User: The target is toxin HigB-1: MILSFKDKRTEQIREGRATRMDAALQRKAQLKLRYIAVAIDVNDLRSPPGNRLEKLTGDRKGTYSIRVNQQYRSCFRWTPQGAKEVEFTDYH

The starting minibinder is: DLIVQLIVMNADHEVVEELDVTVKPDGTETFKLKDGEEHSLTLNAKEGTPRVTLDGKELKARAVPDGKNSYFVMFRLPQ

The two are predicted to dock like this:
């Protein structure tokens, strides 16, 4: 379950609303958000392996990310009730 | 009718199949996985949070709305 989003664009992607993104990228990003929404355990997100589930460190401690493509990831904080502060973002 | 988009996982947290099942509200529908196994799905969406019963059991699964008449469901096959 997604309990909150960090920004409006991520929420629009989850809802399938039109954005200015490339349509194929948005479709893949939406699919990744569906995985985050249905996961019961954060380890459910290790599959498919292309998700490249990663636990972040430093200022982002307590945050996880999964890969959308070579340039973008979706980041989120995991709690027993679900994901919070979900954000589709650029990754370097 | 409601469309349920199933994500089927194995015990190792690996997605093994994705399929759509069309169900009536509070209805039960059967579907077949690639291994030939038949299963039944019931979606109870009348009382707030949607609930999914697979093969007459409430499995460890989560259903989330994914549109007006569409749901996204993940469940894990037993070993």
């Amino acid at each position: 379950m997604i309990l909150s989003f960090k920004d409006k664009r991520t929420e629009q992607i989850r809802e399938g609303r039109a954005t200015r993104m490339d349509a194929a990228l948005q479709r893949k990003a939406q699919l990744k958000l569906r995985y985050i929404a249905v996961a019961i355990d954060v380890n459910d997100l290790r599959s498919p392996p292309g998700n490249r589930l990663e636990k972040l460190t430093g200022d982002r401690k307590g945050t996880y990310s999964i890969r959308v493509n070579q340039q973008y990831r979706s980041c989120f904080r995991w709690t027993p009730q679900g994901a919070k502060e979900v954000e589709f973002t650029d990754y370097h | 009718d409601l469309i349920v988009q199933l994500i089927v996982m194995n015990a190792d947290h690996e997605v093994v199949e994705e399929l759509d099942v069309t169900v009536k509200p509070d209805g039960t529908e059967t579907f077949k996985l690639k291994d030939g196994e038949e299963h039944s799905l019931t979606l109870n969406a009348k009382e707030g949070t949607p609930r999914v019963t697979l093969d007459g059991k409430e499995l460890k699964a989560r259903a989330v709305p994914d549109g007006k008449n569409s749901y996204f469901v993940m469940f894990r096959l037993p070993q």

Model: Every structure here, and every verdict on whether binding rises, falls or holds, is computed rather than measured.

User: The binder's strand residues V64 and F72 both pack on the target's helical V38, with V64 also touching A37 and F72 touching R34. Do V64→A and F72→M together weaken or strengthen the grip?

Model: They weaken the predicted grip, and no reliable pose emerges. Alanine may leave a gap over A37 and V38, but the two effects can't be separated here. The starting design remains the baseline.

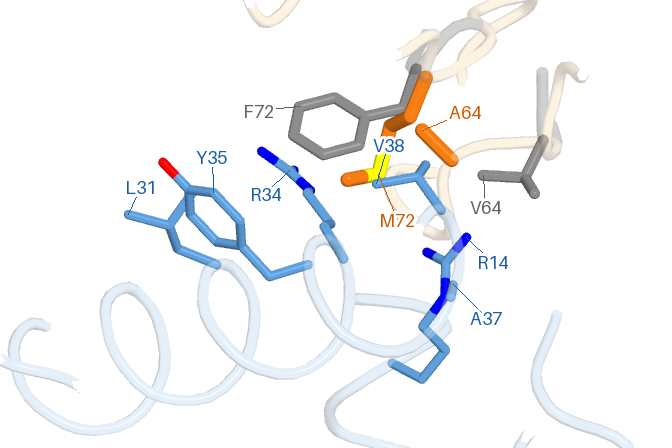
V64→A and F72→M overlaid on the baseline pose near target R34, A37 and V38, with old side chains gray, new ones orange and target residues blue. Throughout, dashed lines are the polar contacts of just the one model drawn; only those that persist from model to model count as bonds in the text.

User: The binder's strand residue I7 rests on target Y35. Is binding lost with I7→M plus V64→F?

Model: Yes, predicted binding declines, and the placement is uncertain. Phenylalanine may be too bulky for valine's spot, though I7→M could also contribute.

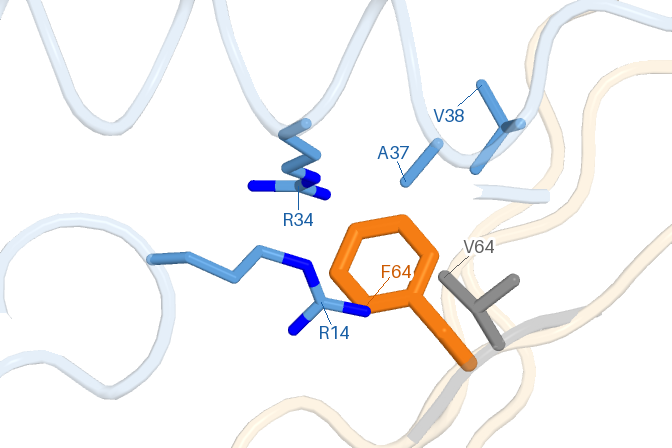
V64→F near target A37 and V38.

User: Would V64→T alone, at that same A37 and V38 contact, make a stronger or weaker candidate?

Model: Weaker, the predictions suggest, with no dependable pose. Threonine has nearly valine's shape but replaces a methyl with a hydroxyl, so this patch probably prefers a nonpolar partner.

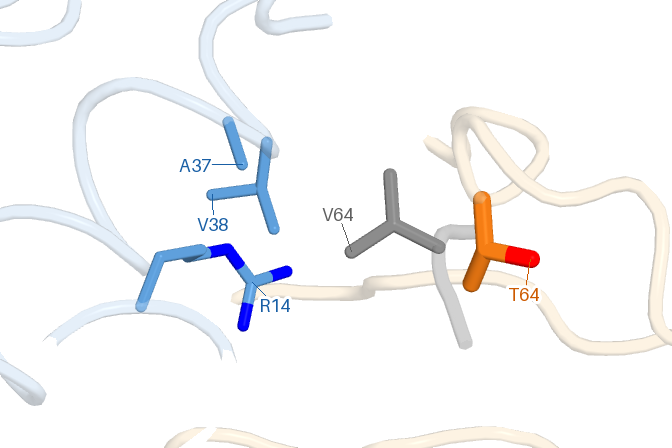
V64→T beside target A37 and V38.

User: Classify the effect of V64→N at that spot: enhancing, neutral or detrimental?

Model: Detrimental to modelled affinity, again without a trustworthy pose. The side chains of target A37 and V38 offer an amide no hydrogen bonds. Valine's combination of compactness and hydrophobicity plausibly explains why the baseline keeps it.

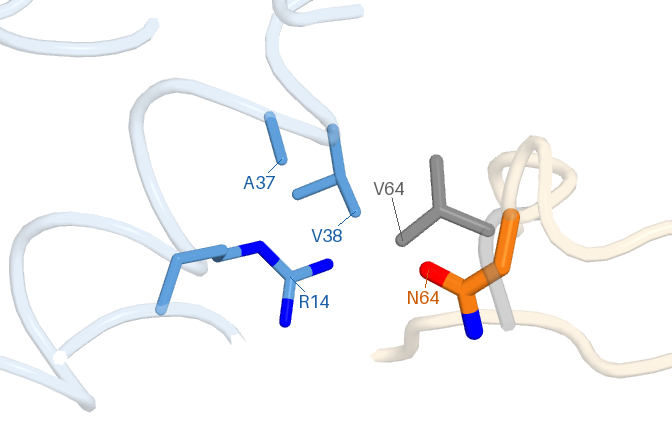
V64→N beside target A37 and V38.

User: On the binder's strands, H39 has no steady target contact, while D66 packs and forms a salt bridge with target R34. Do H39→F and D66→A loosen or tighten the grip?

Model: They tighten the predicted grip, and this candidate becomes the baseline. A66 hydrogen-bonds to R34 through its backbone, binder R62 gains a hydrogen bond to the backbone of target A39, and F39 still makes no lasting contact. The salt bridge appears dispensable, but neither substitution can take sole credit.

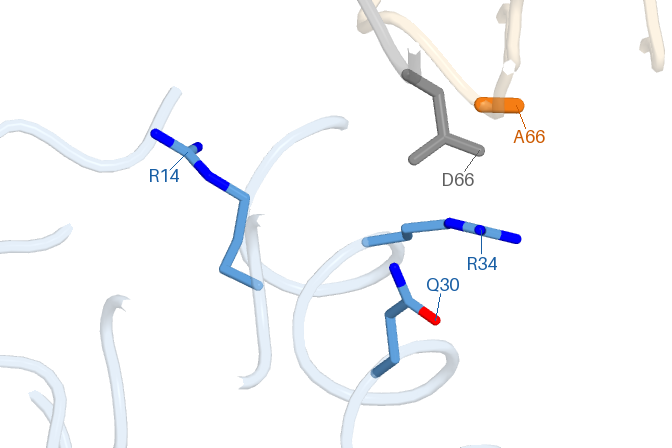
D66→A near target R14, Q30 and R34.

User: Besides that bond, the binder's strand residue R62 packs on target V38 and I40, while its loop residue E14 grazes target S47. Is binding lost with E14→H and R62→F?

Model: Yes, computed binding falls sharply, leaving no credible pose. Phenylalanine cannot donate arginine's hydrogen bond, a plausible cause, although E14→H may share responsibility.

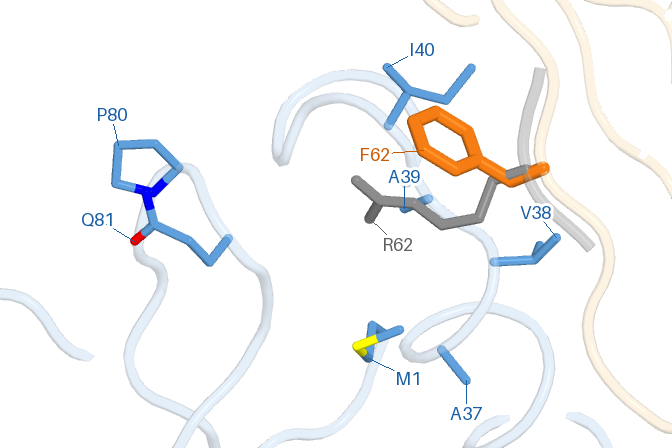
R62→F overlaid on the baseline pose near target V38, A39 and I40.

User: The binder's loop residue H13 lies against target D41 and N43 and hydrogen-bonds to D44. Would H13→Y be a stronger or weaker candidate?

Model: Weaker in the prediction, and its position on the target is unresolved. Tyrosine can donate a hydrogen bond, but its longer reach may not suit this polar, acidic site.

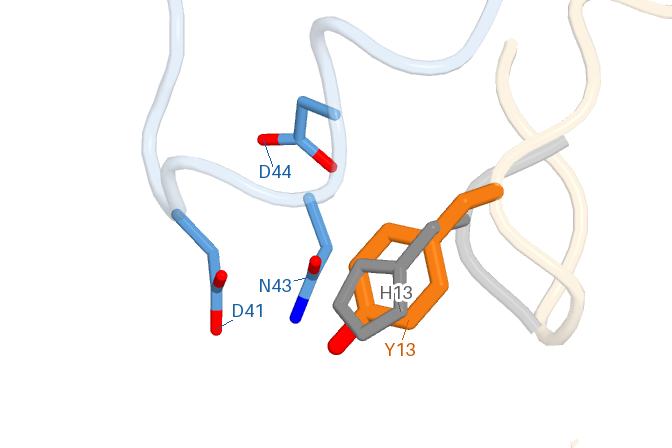
H13→Y near target D41, N43 and D44.

User: The binder's strand residue A63 only brushes target V38. Is A63→R enhancing, neutral or detrimental?

Model: Detrimental, as computed, with no settled pose. So faint a contact doesn't explain the decline; a long, charged side chain might disturb the strand carrying R62 and V64.

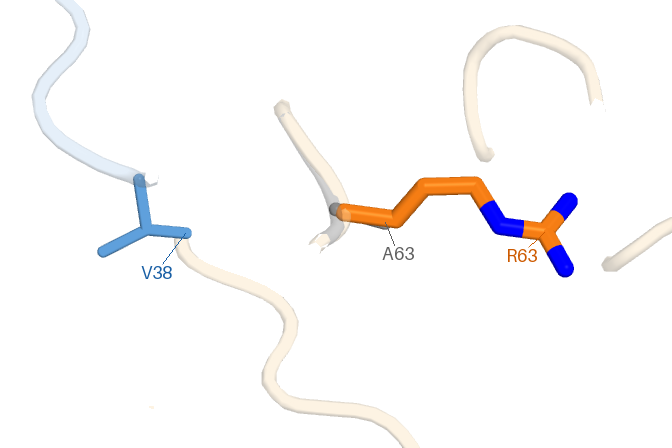
A63→R near target V38.

User: Binder I7 touches target Y35, and binder R76, on another strand, forms a salt bridge with target D44. Do I7→K and R76→N weaken or strengthen the grip?

Model: They greatly weaken the modelled grip, and the binder cannot be placed reliably. Lysine puts a charge into a hydrophobic contact, while asparagine removes the charge that pairs with D44. Either or both could be responsible.

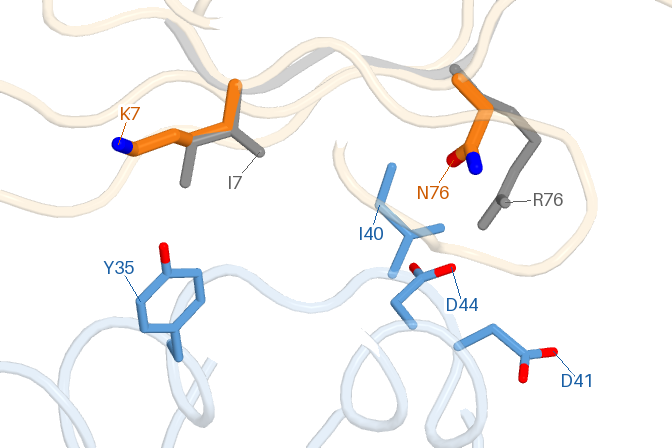
I7→K and R76→N overlaid on the baseline pose near target Y35 and D44.

User: Returning to binder H13 and its contacts with D41, N43 and D44, is binding lost with H13→N?

Model: Yes, predicted binding drops steeply, with no convincing pose. Since both a larger and a smaller hydrogen-bond donor fare worse, histidine's particular size and geometry probably matter.

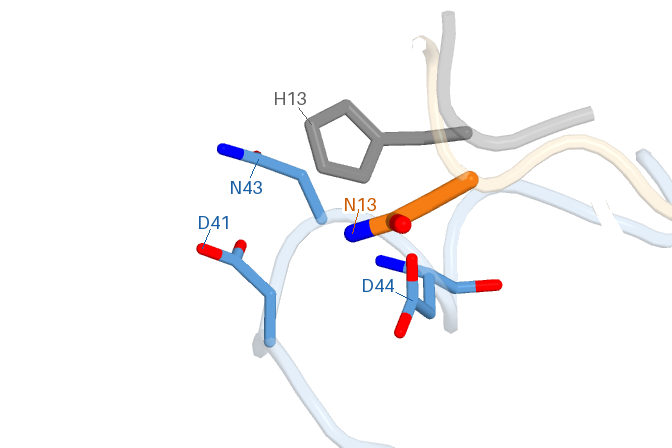
H13→N overlaid on the baseline pose near target D41, N43 and D44.

User: Binder R62 contacts target V38, A39 and I40, and the backbone of A66 bonds to target R34. Would R62→Y with A66→D be stronger or weaker?

Model: Weaker, by prediction, and the pose is in doubt. Both candidates with a ring at 62 decline, hinting that arginine's flexible reach matters. This one also restores D66, however, so the cause is ambiguous.

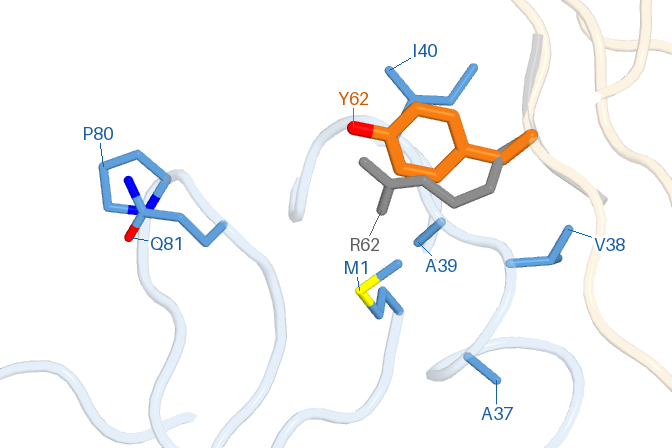
R62→Y near target V38, A39 and I40.

User: The binder's loop residue V15 packs on target S47 and bonds to it through the backbone. How would you classify V15→I?

Model: Strongly enhancing for predicted affinity, making this the new baseline. I15 keeps the same two interactions, so the contacts alone don't explain the size of the gain. Its extra carbon may fill the space beside the target loop more snugly.

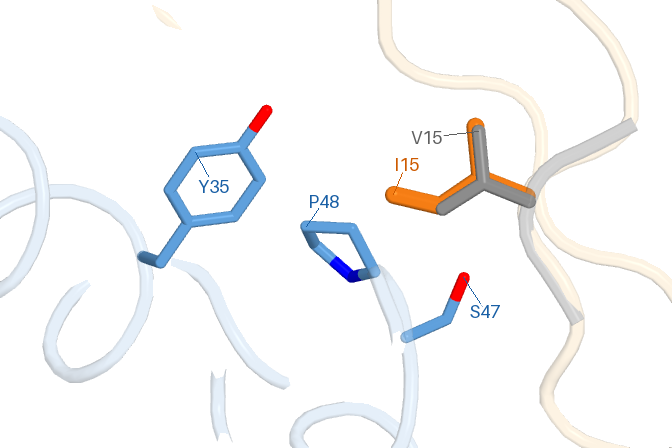
V15→I near target Y35, S47 and P48.

User: With I15 now holding target S47, and the binder's strand residue F75 just grazing target I40, do I15→Y and F75→S weaken or strengthen the grip?

Model: They weaken it considerably in the prediction. Y15 still packs on S47, but binder H13 takes over the backbone hydrogen bond, and S75 still only skims I40. Binder P65 loses its backbone bond to target R14, and binder M74 loses contact with target A39 and I40. Tyrosine's bulk may shift the binder, or losing phenylalanine may unsettle its fold.

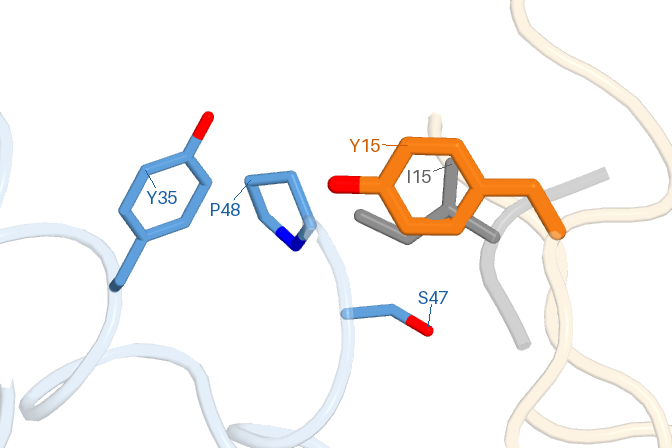
I15→Y near target Y35, S47 and P48.

User: Binder F72 sits against R34, Y35 and V38 on the target helix. Is binding lost with F72→M by itself?

Model: No, the prediction shows a gain, and this candidate becomes the baseline. M72 touches the same residues, while binder A66 trades its backbone bond to R34 for packing. Flexible methionine may follow the helix surface better than a rigid ring. This points to V64→A as the first candidate's problem, although the baseline has since changed.

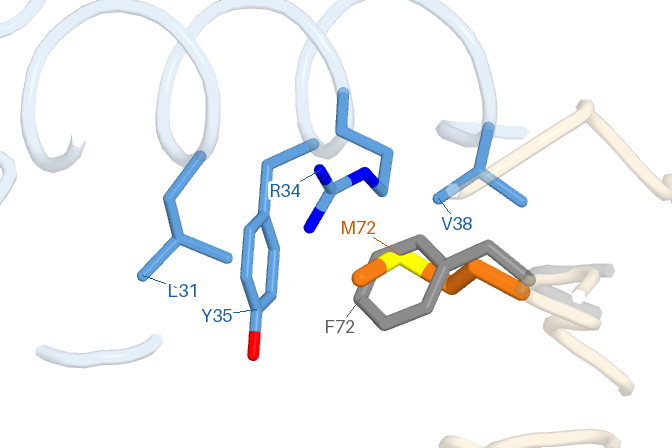
F72→M near target R34, Y35 and V38.

User: The binder's strand residue M74 spans target V38, A39, I40 and D44. Would M74→N make a stronger or weaker candidate?

Model: Weaker, according to the predictions. N74 hydrogen-bonds to D44 and the V38 backbone and still packs on V38 and I40, but no longer on A39. The new bonds probably don't repay the lost hydrophobic coverage and the cost of stripping water from an amide.

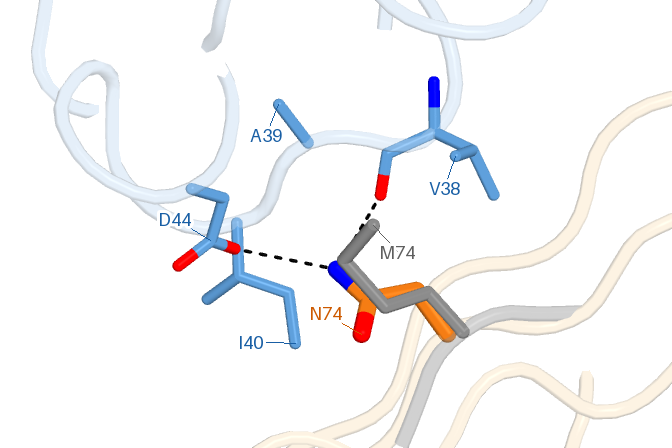
M74→N near target V38, A39, I40 and D44.

User: The binder's loop residue K60 makes only glancing contact with target I40. Is K60→P enhancing, neutral or detrimental?

Model: Neutral: computed affinity is essentially unchanged, and the baseline keeps lysine. P60 touches I40 just as lightly, so this peripheral position probably contributes little.

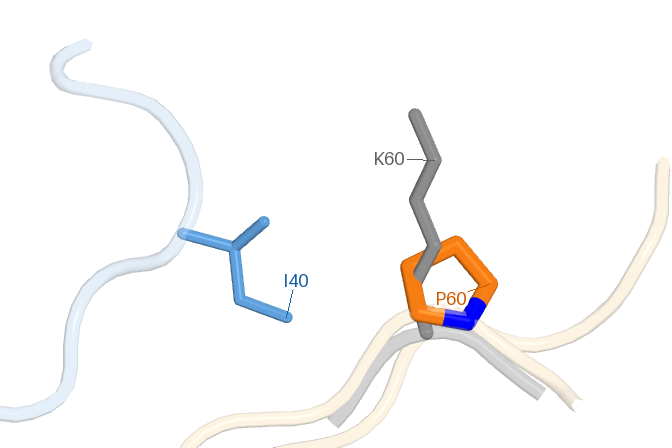
K60→P near target I40.

User: The binder's loop residue K24 has no persistent target contact, while M74 covers the patch around V38. Does K24→R combined with M74→N weaken or strengthen the grip?

Model: It weakens the predicted grip, so the baseline stands. R24 finds no steady partner, N74 makes the same contacts as before, and binder M72 loses its packing on target Y35. M74→N is the likely cause, since it also lowers predicted binding alone.

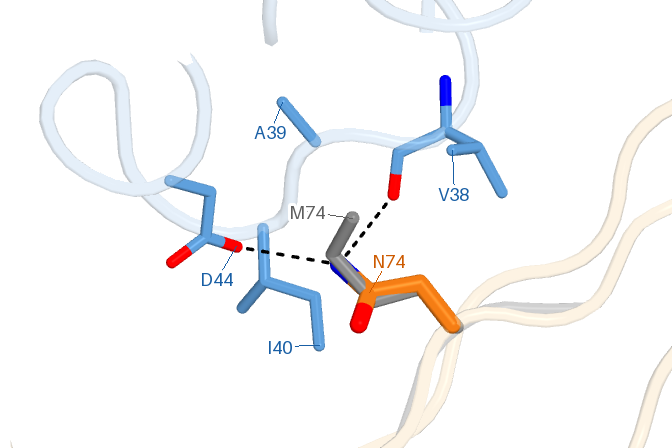
M74→N near target V38, A39, I40 and D44.

User: Which design is best overall?

Model: The one carrying V15→I, H39→F, D66→A and F72→M. Its predicted binding is far better than the starting design's, and its interface is modelled with confidence.

Its sequence is: DLIVQLIVMNADHEIVEELDVTVKPDGTETFKLKDGEEFSLTLNAKEGTPRVTLDGKELKARAVPAGKNSYMVMFRLPQ

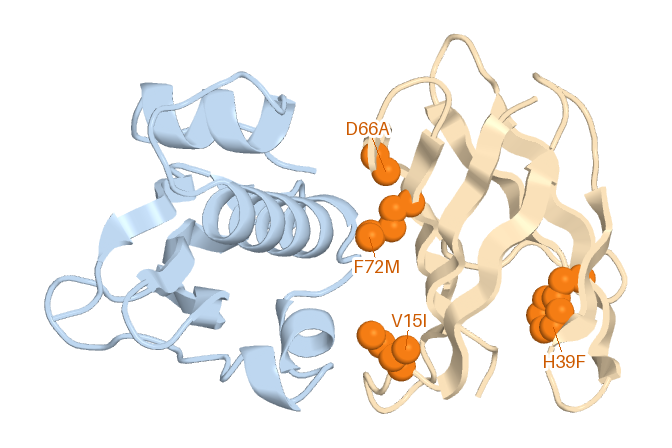
The final complex, with the target pale blue, the binder pale orange and side chains that differ from the start as orange spheres.

User: What does this target want from a binder?

Model: The predictions favor well-fitted nonpolar side chains over the target's R34 to I40 stretch: compact valine at binder position 64 and flexible methionines at 72 and 74. At binder position 15, they favor isoleucine, packed on target S47 with the backbone hydrogen bond intact.

Around that patch, they favor specific polar partners: binder H13 hydrogen-bonded to target D44, and binder R62 reaching the backbone of target A39. Binder R76 also pairs with D44, though both arginines are only ever changed alongside another residue. Alanine appears sufficient at binder position 66, without a salt bridge to target R34.

They disfavor polar residues at binder positions 64 and 74, even when new hydrogen bonds form at 74, as well as tyrosine or asparagine at 13 and arginine at 63. Bulky rings at 15, 62 and 64 and lysine at 7 also look risky, though that evidence comes only from paired substitutions.